# Reshaping a nanobody against 7,8-dihydroneopterin aldolase

The starting design is a nanobody (VHH) that sits against a largely helical patch of bacterial 7,8-dihydroneopterin aldolase.

Target sequence: MEDYIDIKNIEVSCIVGINPEEKIKKQPLIINLTLYVSFLNVSDTDNVEDTVDYSSIASDIKDFVSKSKFNLIEALAAKIAKNILTNEKIKKAKVEVIKPLASSTSENISVVVTRENF

Starting nanobody: EVQLLESGGGEVQPGGSLRLSCAASGFTIWEFGMHWYRQAPGKQREWVSTISVFNLIRYAESVKGRFTISRDNAKNTLYLQMSSLRAEDTAVYYCARDDDDRPGGLVWGQGTLVTVKP

Numbering runs sequentially along each chain, not by an antibody scheme. All structures and effects here are computational predictions assessed at the interface, not measurements.

CDR2 supplies most of the contact. Its Phe54 lies among mainly hydrophobic target residues, while its Ser52 and Val53 hydrogen-bond to target Asn83. Salt bridges join binder Asp98 to target Lys82, binder Asp100 to target Lys79, and binder framework Lys64 to target Glu88.

## G33M

Problem: Binder Gly33, in CDR1, only grazes target Asn83. What does methionine do here?

Solution: Predicted binding is improved, and G33M is carried forward. Met33 rests against target Lys82 and Asn83, probably filling space that glycine leaves empty.

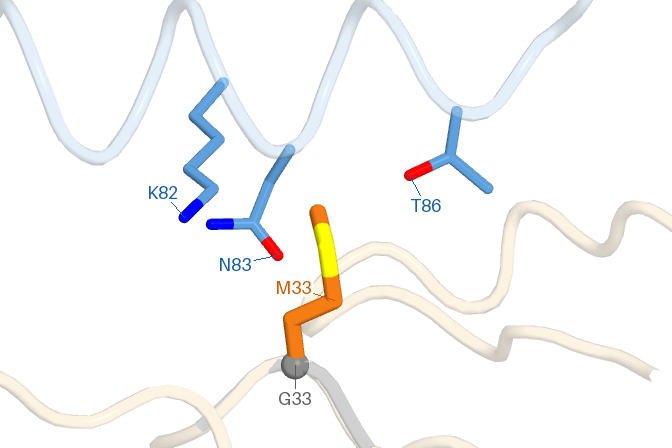
G33M near target Lys82, Asn83 and Thr86, with the old residue gray, the new side chain orange and target residues blue. Each close-up shows one of several predicted models, with close polar atoms joined by dashes; the text counts only contacts that most of the models share.

## M33L + D98W

Problem: Binder Met33 touches target Lys82 and Asn83, and Asp98 in CDR3 pairs with that lysine. How do leucine and tryptophan compare?

Solution: The predicted loss is large, and the candidate cannot be placed reliably on the target. Removing the salt bridge is a plausible cause, but this candidate does not separate the mutations.

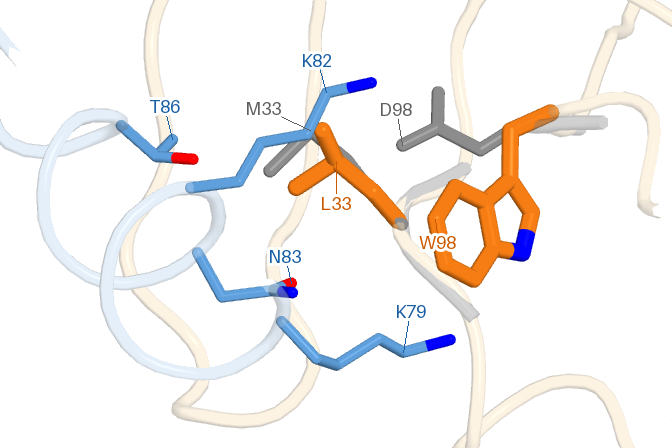
M33L + D98W overlaid on the earlier pose, near target Lys79, Lys82, Asn83 and Thr86.

## F54W

Problem: Binder Phe54 contacts target Asp60, Ile61, Phe64, Ile80, Asn83 and Ile84. What follows from a larger aromatic ring?

Solution: The predicted effect is negative. Tryptophan reaches the same residues, and binder Arg58 gains a hydrogen bond to target Asn117. However, binder Trp30 loses target Lys67 and binder Leu56 loses target Ile84, suggesting that the ring shifts the surrounding fit.

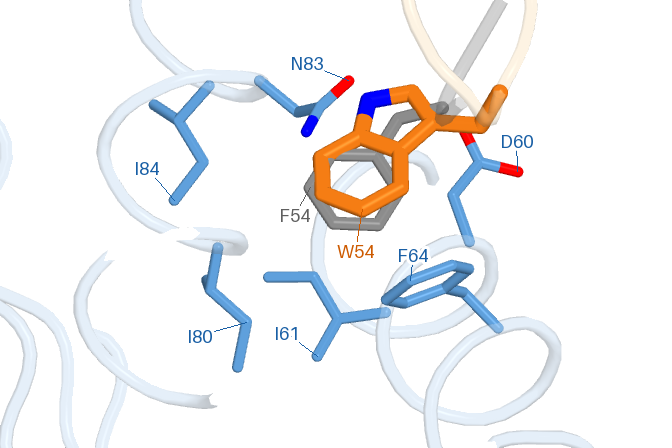
F54W among target Asp60, Ile61, Phe64, Ile80, Asn83 and Ile84.

## F54E

Problem: Binder Phe54 lies between target helices, beside Asp60 and several nonpolar side chains. How does glutamate fare?

Solution: It is computed to be strongly unfavorable, with no dependable binding arrangement. Burying a negative charge in a greasy site near an aspartate is probably costly.

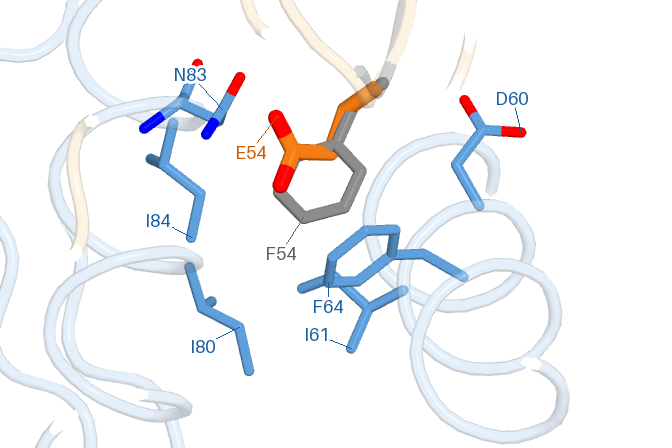
F54E overlaid on the earlier pose, near target Asp60, Ile61, Phe64 and Ile84.

## R58E + D98N

Problem: Binder Arg58, in CDR2, touches target Thr86 and forms a salt bridge with target Glu88, while binder Asp98 pairs with target Lys82. What if the first charge is reversed and the second neutralized?

Solution: Predicted binding is sharply reduced, and the placement becomes uncertain. Neither replacement can keep its salt bridge, and the new glutamate may repel target Glu88. Either mutation could dominate.

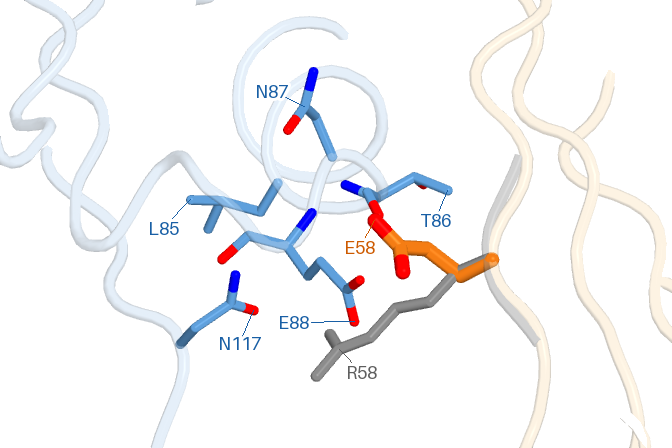
R58E overlaid on the earlier pose, near target Thr86, Glu88 and Asn117.

## S52T

Problem: In the best design so far, binder Ser52 sits against target Asn83 and Thr86. What does an added methyl group do?

Solution: It brings a large predicted loss. Thr52 keeps those neighbors and binder Trp30 gains target Phe64, but binder Leu56 leaves target Ile84 and Thr86, and binder Lys64 loses its salt bridge to target Glu88. Branching close to the backbone may push the loop out of position.

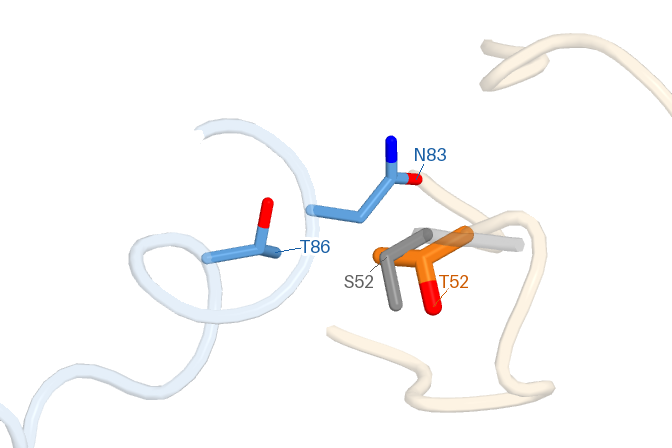
S52T beside target Asn83 and Thr86.

## T50S + D98R

Problem: Binder Thr50, in CDR2, touches target Thr86, and binder Asp98 pairs with target Lys82. What happens with serine and arginine in their places?

Solution: The predicted effect is strongly negative, and no trustworthy complex emerges. Arginine facing lysine suggests repulsion, although trimming the threonine may also contribute.

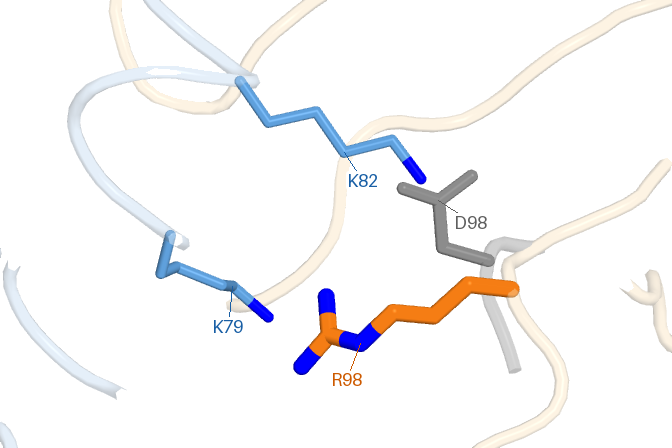
D98R overlaid on the earlier pose, near target Lys79 and Lys82.

## S52H

Problem: Binder Ser52 lies against target Asn83 and Thr86. How does a histidine ring compare?

Solution: Predicted binding is greatly reduced, leaving the nanobody's position unresolved. The rigid ring is probably too bulky for this spot.

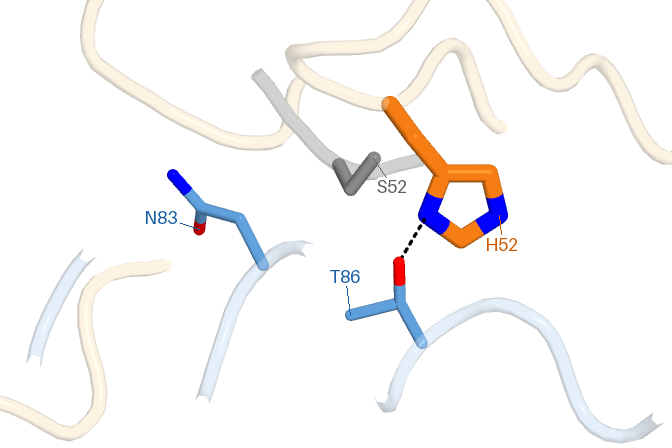
S52H beside target Asn83 and Thr86.

## F54L

Problem: Binder Phe54 meets target Ile61, Phe64, Ile80 and Ile84, along with Asp60 and Asn83. What does leucine change?

Solution: Predicted binding is essentially unchanged, so phenylalanine stays. Leucine no longer reaches target Phe64 or Ile80 but keeps the rest. Hydrophobic bulk seems to matter more here than aromaticity itself.

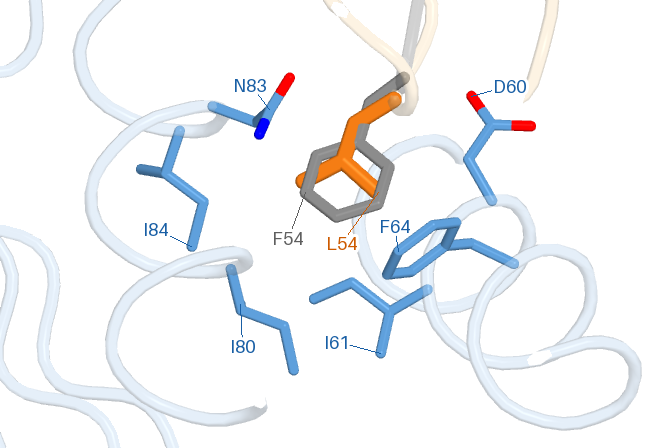
F54L among target Ile61, Phe64, Ile80 and Ile84.

## M33T

Problem: Binder Met33 lies along target Lys82 and Asn83. What is the effect of threonine?

Solution: The mutation is computed to be highly unfavorable, without a reliable pose. Lost reach cannot be the whole explanation, since glycine is tolerated. Threonine's branching or hydroxyl may disturb CDR1.

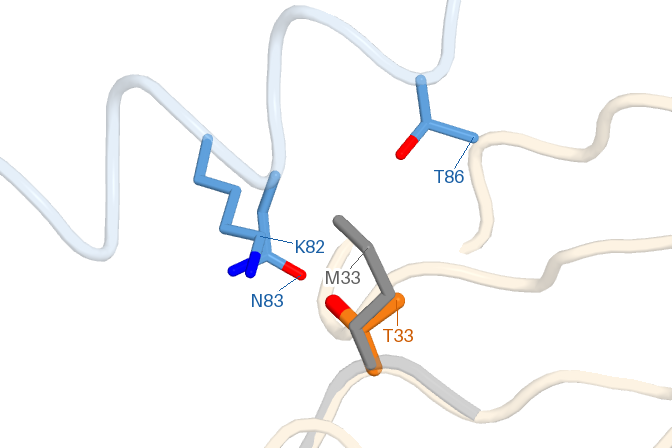
M33T overlaid on the earlier pose, near target Lys82, Asn83 and Thr86.

## W30Y

Problem: Binder Trp30, in CDR1, leans on target Lys67. How does tyrosine fare?

Solution: The predicted effect is about neutral, and tryptophan stays. Tyr30 makes no consistent target contact, which suggests that touching this lysine contributes little.

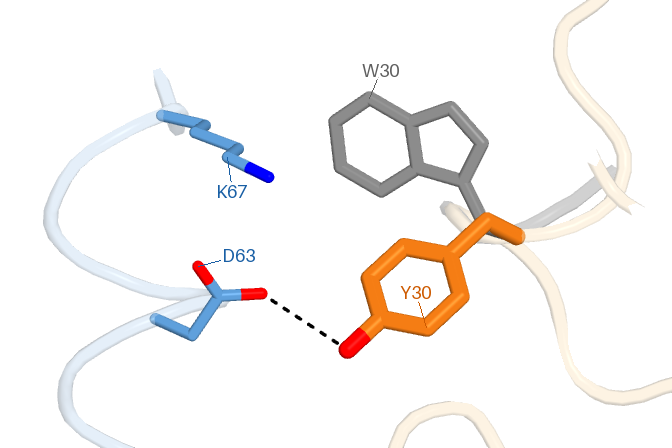
W30Y near target Asp63 and Lys67.

## F32Y + F54S

Problem: Binder Phe32, in CDR1, brushes target Lys79, while binder Phe54 fills the hydrophobic site. What happens with tyrosine and serine, respectively?

Solution: A large predicted loss follows, with no settled placement. Serine would leave the site mostly empty, though tyrosine's share of the effect is unknown.

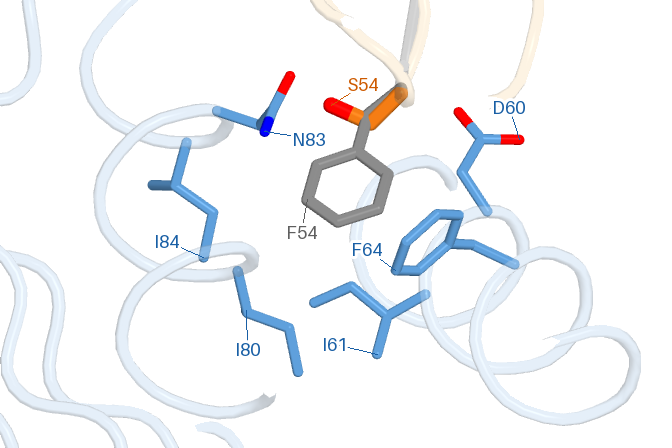
F54S overlaid on the earlier pose, near target Ile61, Phe64, Ile80 and Ile84.

## R58P

Problem: Binder Arg58 touches target Thr86 and pairs with target Glu88. What does proline do?

Solution: Predicted binding is reduced. Pro58 still touches both residues, and binder Met33 now reaches target Thr86, but position 58 has no salt bridge. The missing charge or a constrained backbone may be responsible.

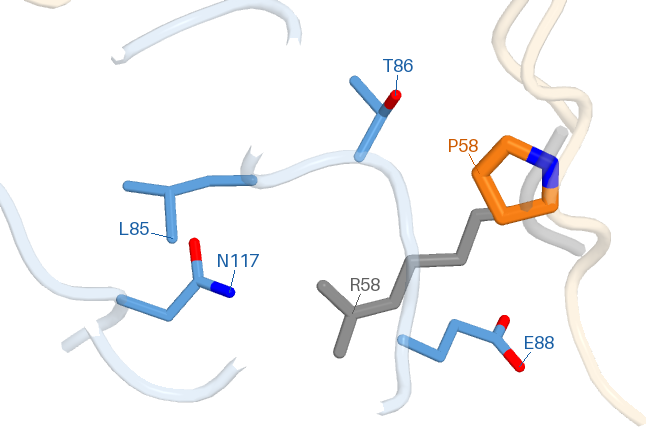
R58P near target Leu85, Thr86, Glu88 and Asn117.

## F54S

Problem: Binder Phe54 occupies the site around target Ile61, Phe64 and Ile84. What does serine do on its own?

Solution: The predicted effect is strongly negative, and the complex cannot be modelled with confidence. F54S thus produces a large loss without F32Y, probably by removing nonpolar contact.

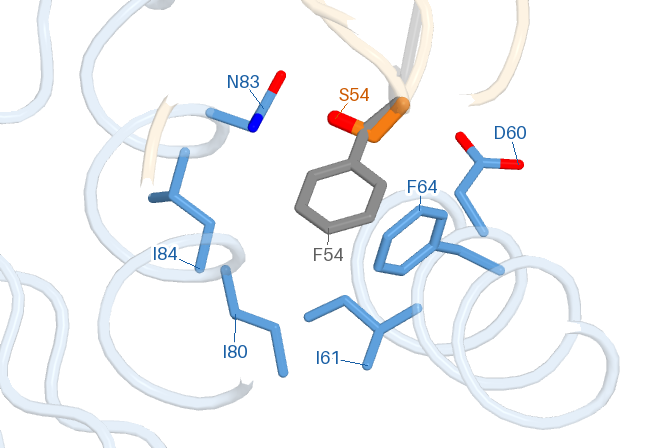
F54S overlaid on the earlier pose, near target Asp60, Ile61, Phe64 and Ile84.

## S52N + F54W

Problem: Binder Ser52 touches target Asn83 and Thr86, and binder Phe54 fills the neighboring hydrophobic site. How do asparagine and tryptophan fare together?

Solution: The pair is computed to be favorable and joins G33M in the best design so far. Asn52 keeps serine's contacts and hydrogen-bonds to the backbone of target Asn83. Trp54 holds the site except for target Ile80, and binder Leu56 moves from target Ile84 to Asn87.

Because F54W alone is a predicted loss, S52N makes the difference when tryptophan is present. Its hydrogen bond may hold the loop where the larger ring fits.

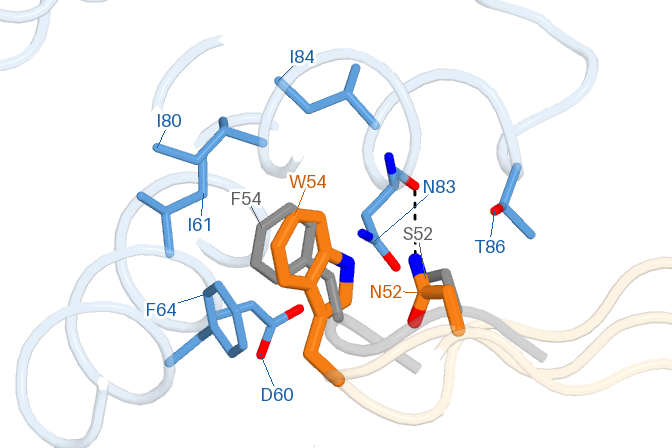
S52N + F54W near target Ile61, Phe64, Asn83, Ile84 and Thr86.

## N55G

Problem: Binder Asn55, in CDR2, has no persistent target contact. What happens when its side chain is removed?

Solution: There is a predicted gain, and N55G is kept. Gly55 makes no steady contact either, and binder Trp30 loses target Lys67, so contacts do not explain the result. Glycine may ease the turn of the loop.

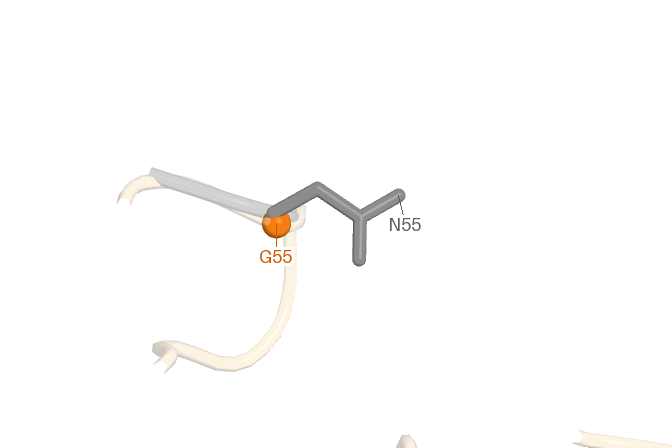
N55G, with no target residue close enough to be drawn.

## F32W + T50R

Problem: Binder Phe32 skims target Lys79, and binder Thr50 now rests against target Phe118. What do tryptophan and arginine do at these respective positions?

Solution: Predicted binding is heavily reduced, and no credible pose remains. Both side chains grow, so crowding is plausible, but neither can be singled out.

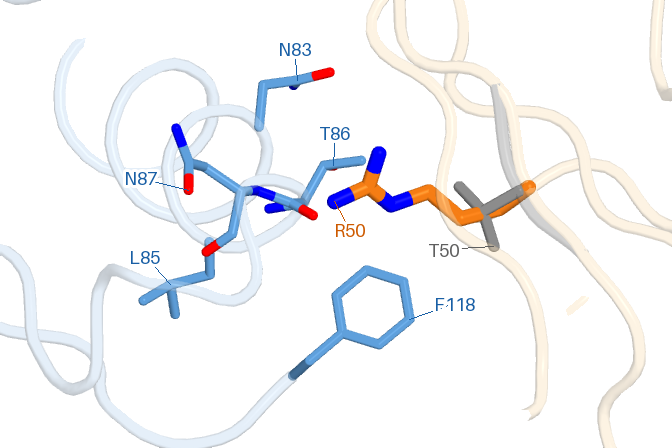
T50R overlaid on the earlier pose, near target Thr86, Asn87 and Phe118.

## W54F

Problem: Binder Trp54 contacts target Asp60, Ile61, Phe64, Asn83 and Ile84. What does restoring phenylalanine do, with binder Asn52 and Gly55 present?

Solution: The predicted effect is negative, so tryptophan stays. Phenylalanine touches the same residues and binder Asn52 gains a hydrogen bond to target Thr86, but binder Leu56 loses target Thr86 and Asn87. The preferred ring appears to depend on the surrounding loop.

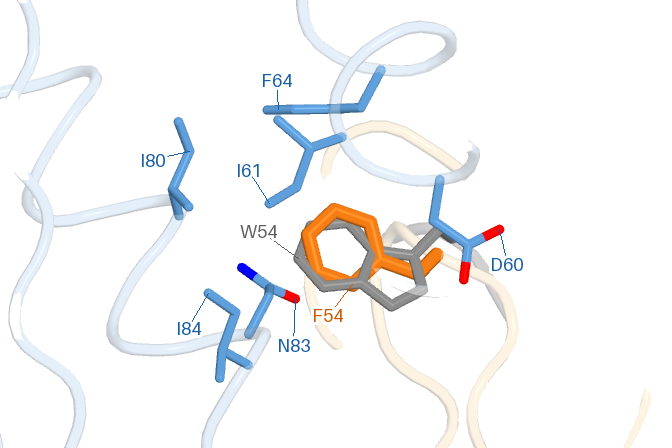
W54F among target Asp60, Ile61, Phe64, Asn83 and Ile84.

## D98W

Problem: Binder Asp98 forms a salt bridge with target Lys82. What is the effect of tryptophan alone?

Solution: It is computed to be very unfavorable, with the binding geometry left uncertain. Lost charge, added bulk or both may be responsible. Every candidate lacking Asp98 shows a large predicted loss, which points toward the salt bridge.

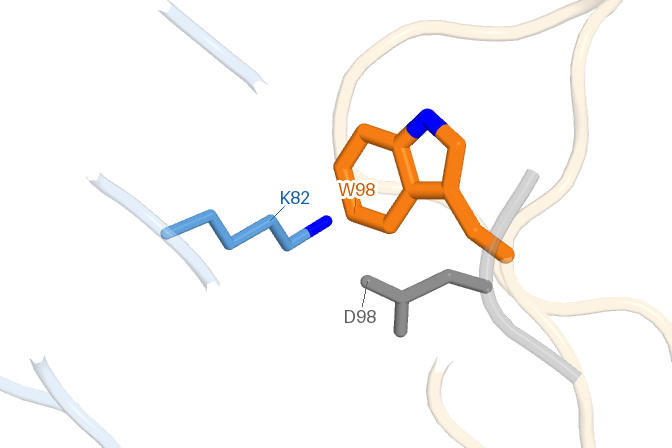
D98W overlaid on the earlier pose, beside target Lys82.

## The final design and what the target wants

The best design overall carries G33M + S52N + F54W + N55G. It shows a large predicted gain over the start, and its interface is modelled with confidence.

Final nanobody: EVQLLESGGGEVQPGGSLRLSCAASGFTIWEFMMHWYRQAPGKQREWVSTINVWGLIRYAESVKGRFTISRDNAKNTLYLQMSSLRAEDTAVYYCARDDDDRPGGLVWGQGTLVTVKP

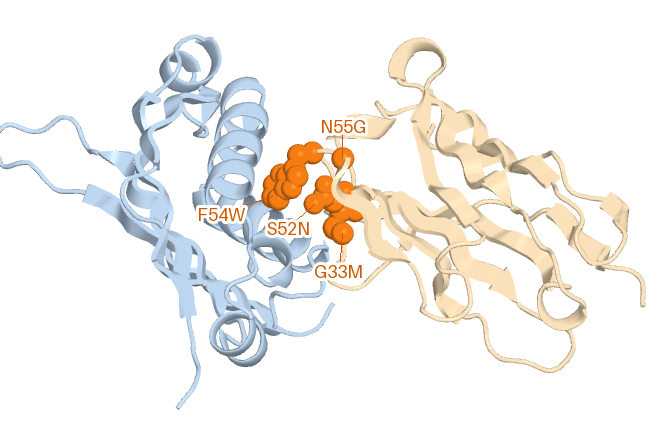
The final complex, with the target pale blue, the binder pale orange and the side chains that differ from the start as orange spheres.

The predictions favor a hydrophobic anchor at binder position 54, set against target Ile61, Phe64 and Ile84. Phenylalanine and leucine serve about equally alongside binder Ser52, while tryptophan is preferred to phenylalanine alongside Asn52 and Gly55. These CDR2 positions are best chosen together, with asparagine reaching the backbone of target Asn83 and glycine perhaps relaxing the turn.

Around that anchor, the predictions favor a flexible methionine at binder position 33 against target Lys82 and Asn83. They also favor complementary charges, with binder Asp98 facing target Lys82 and binder Arg58 near target Glu88. In the final model, that arginine hydrogen-bonds to the backbone of target Leu85, while binder Lys64 supplies the salt bridge to Glu88.

The binder changes to avoid are serine or glutamate at 54, threonine or histidine at 52, threonine at 33, proline at 58, loss of the acid at 98, and enlarging 32 and 50 together.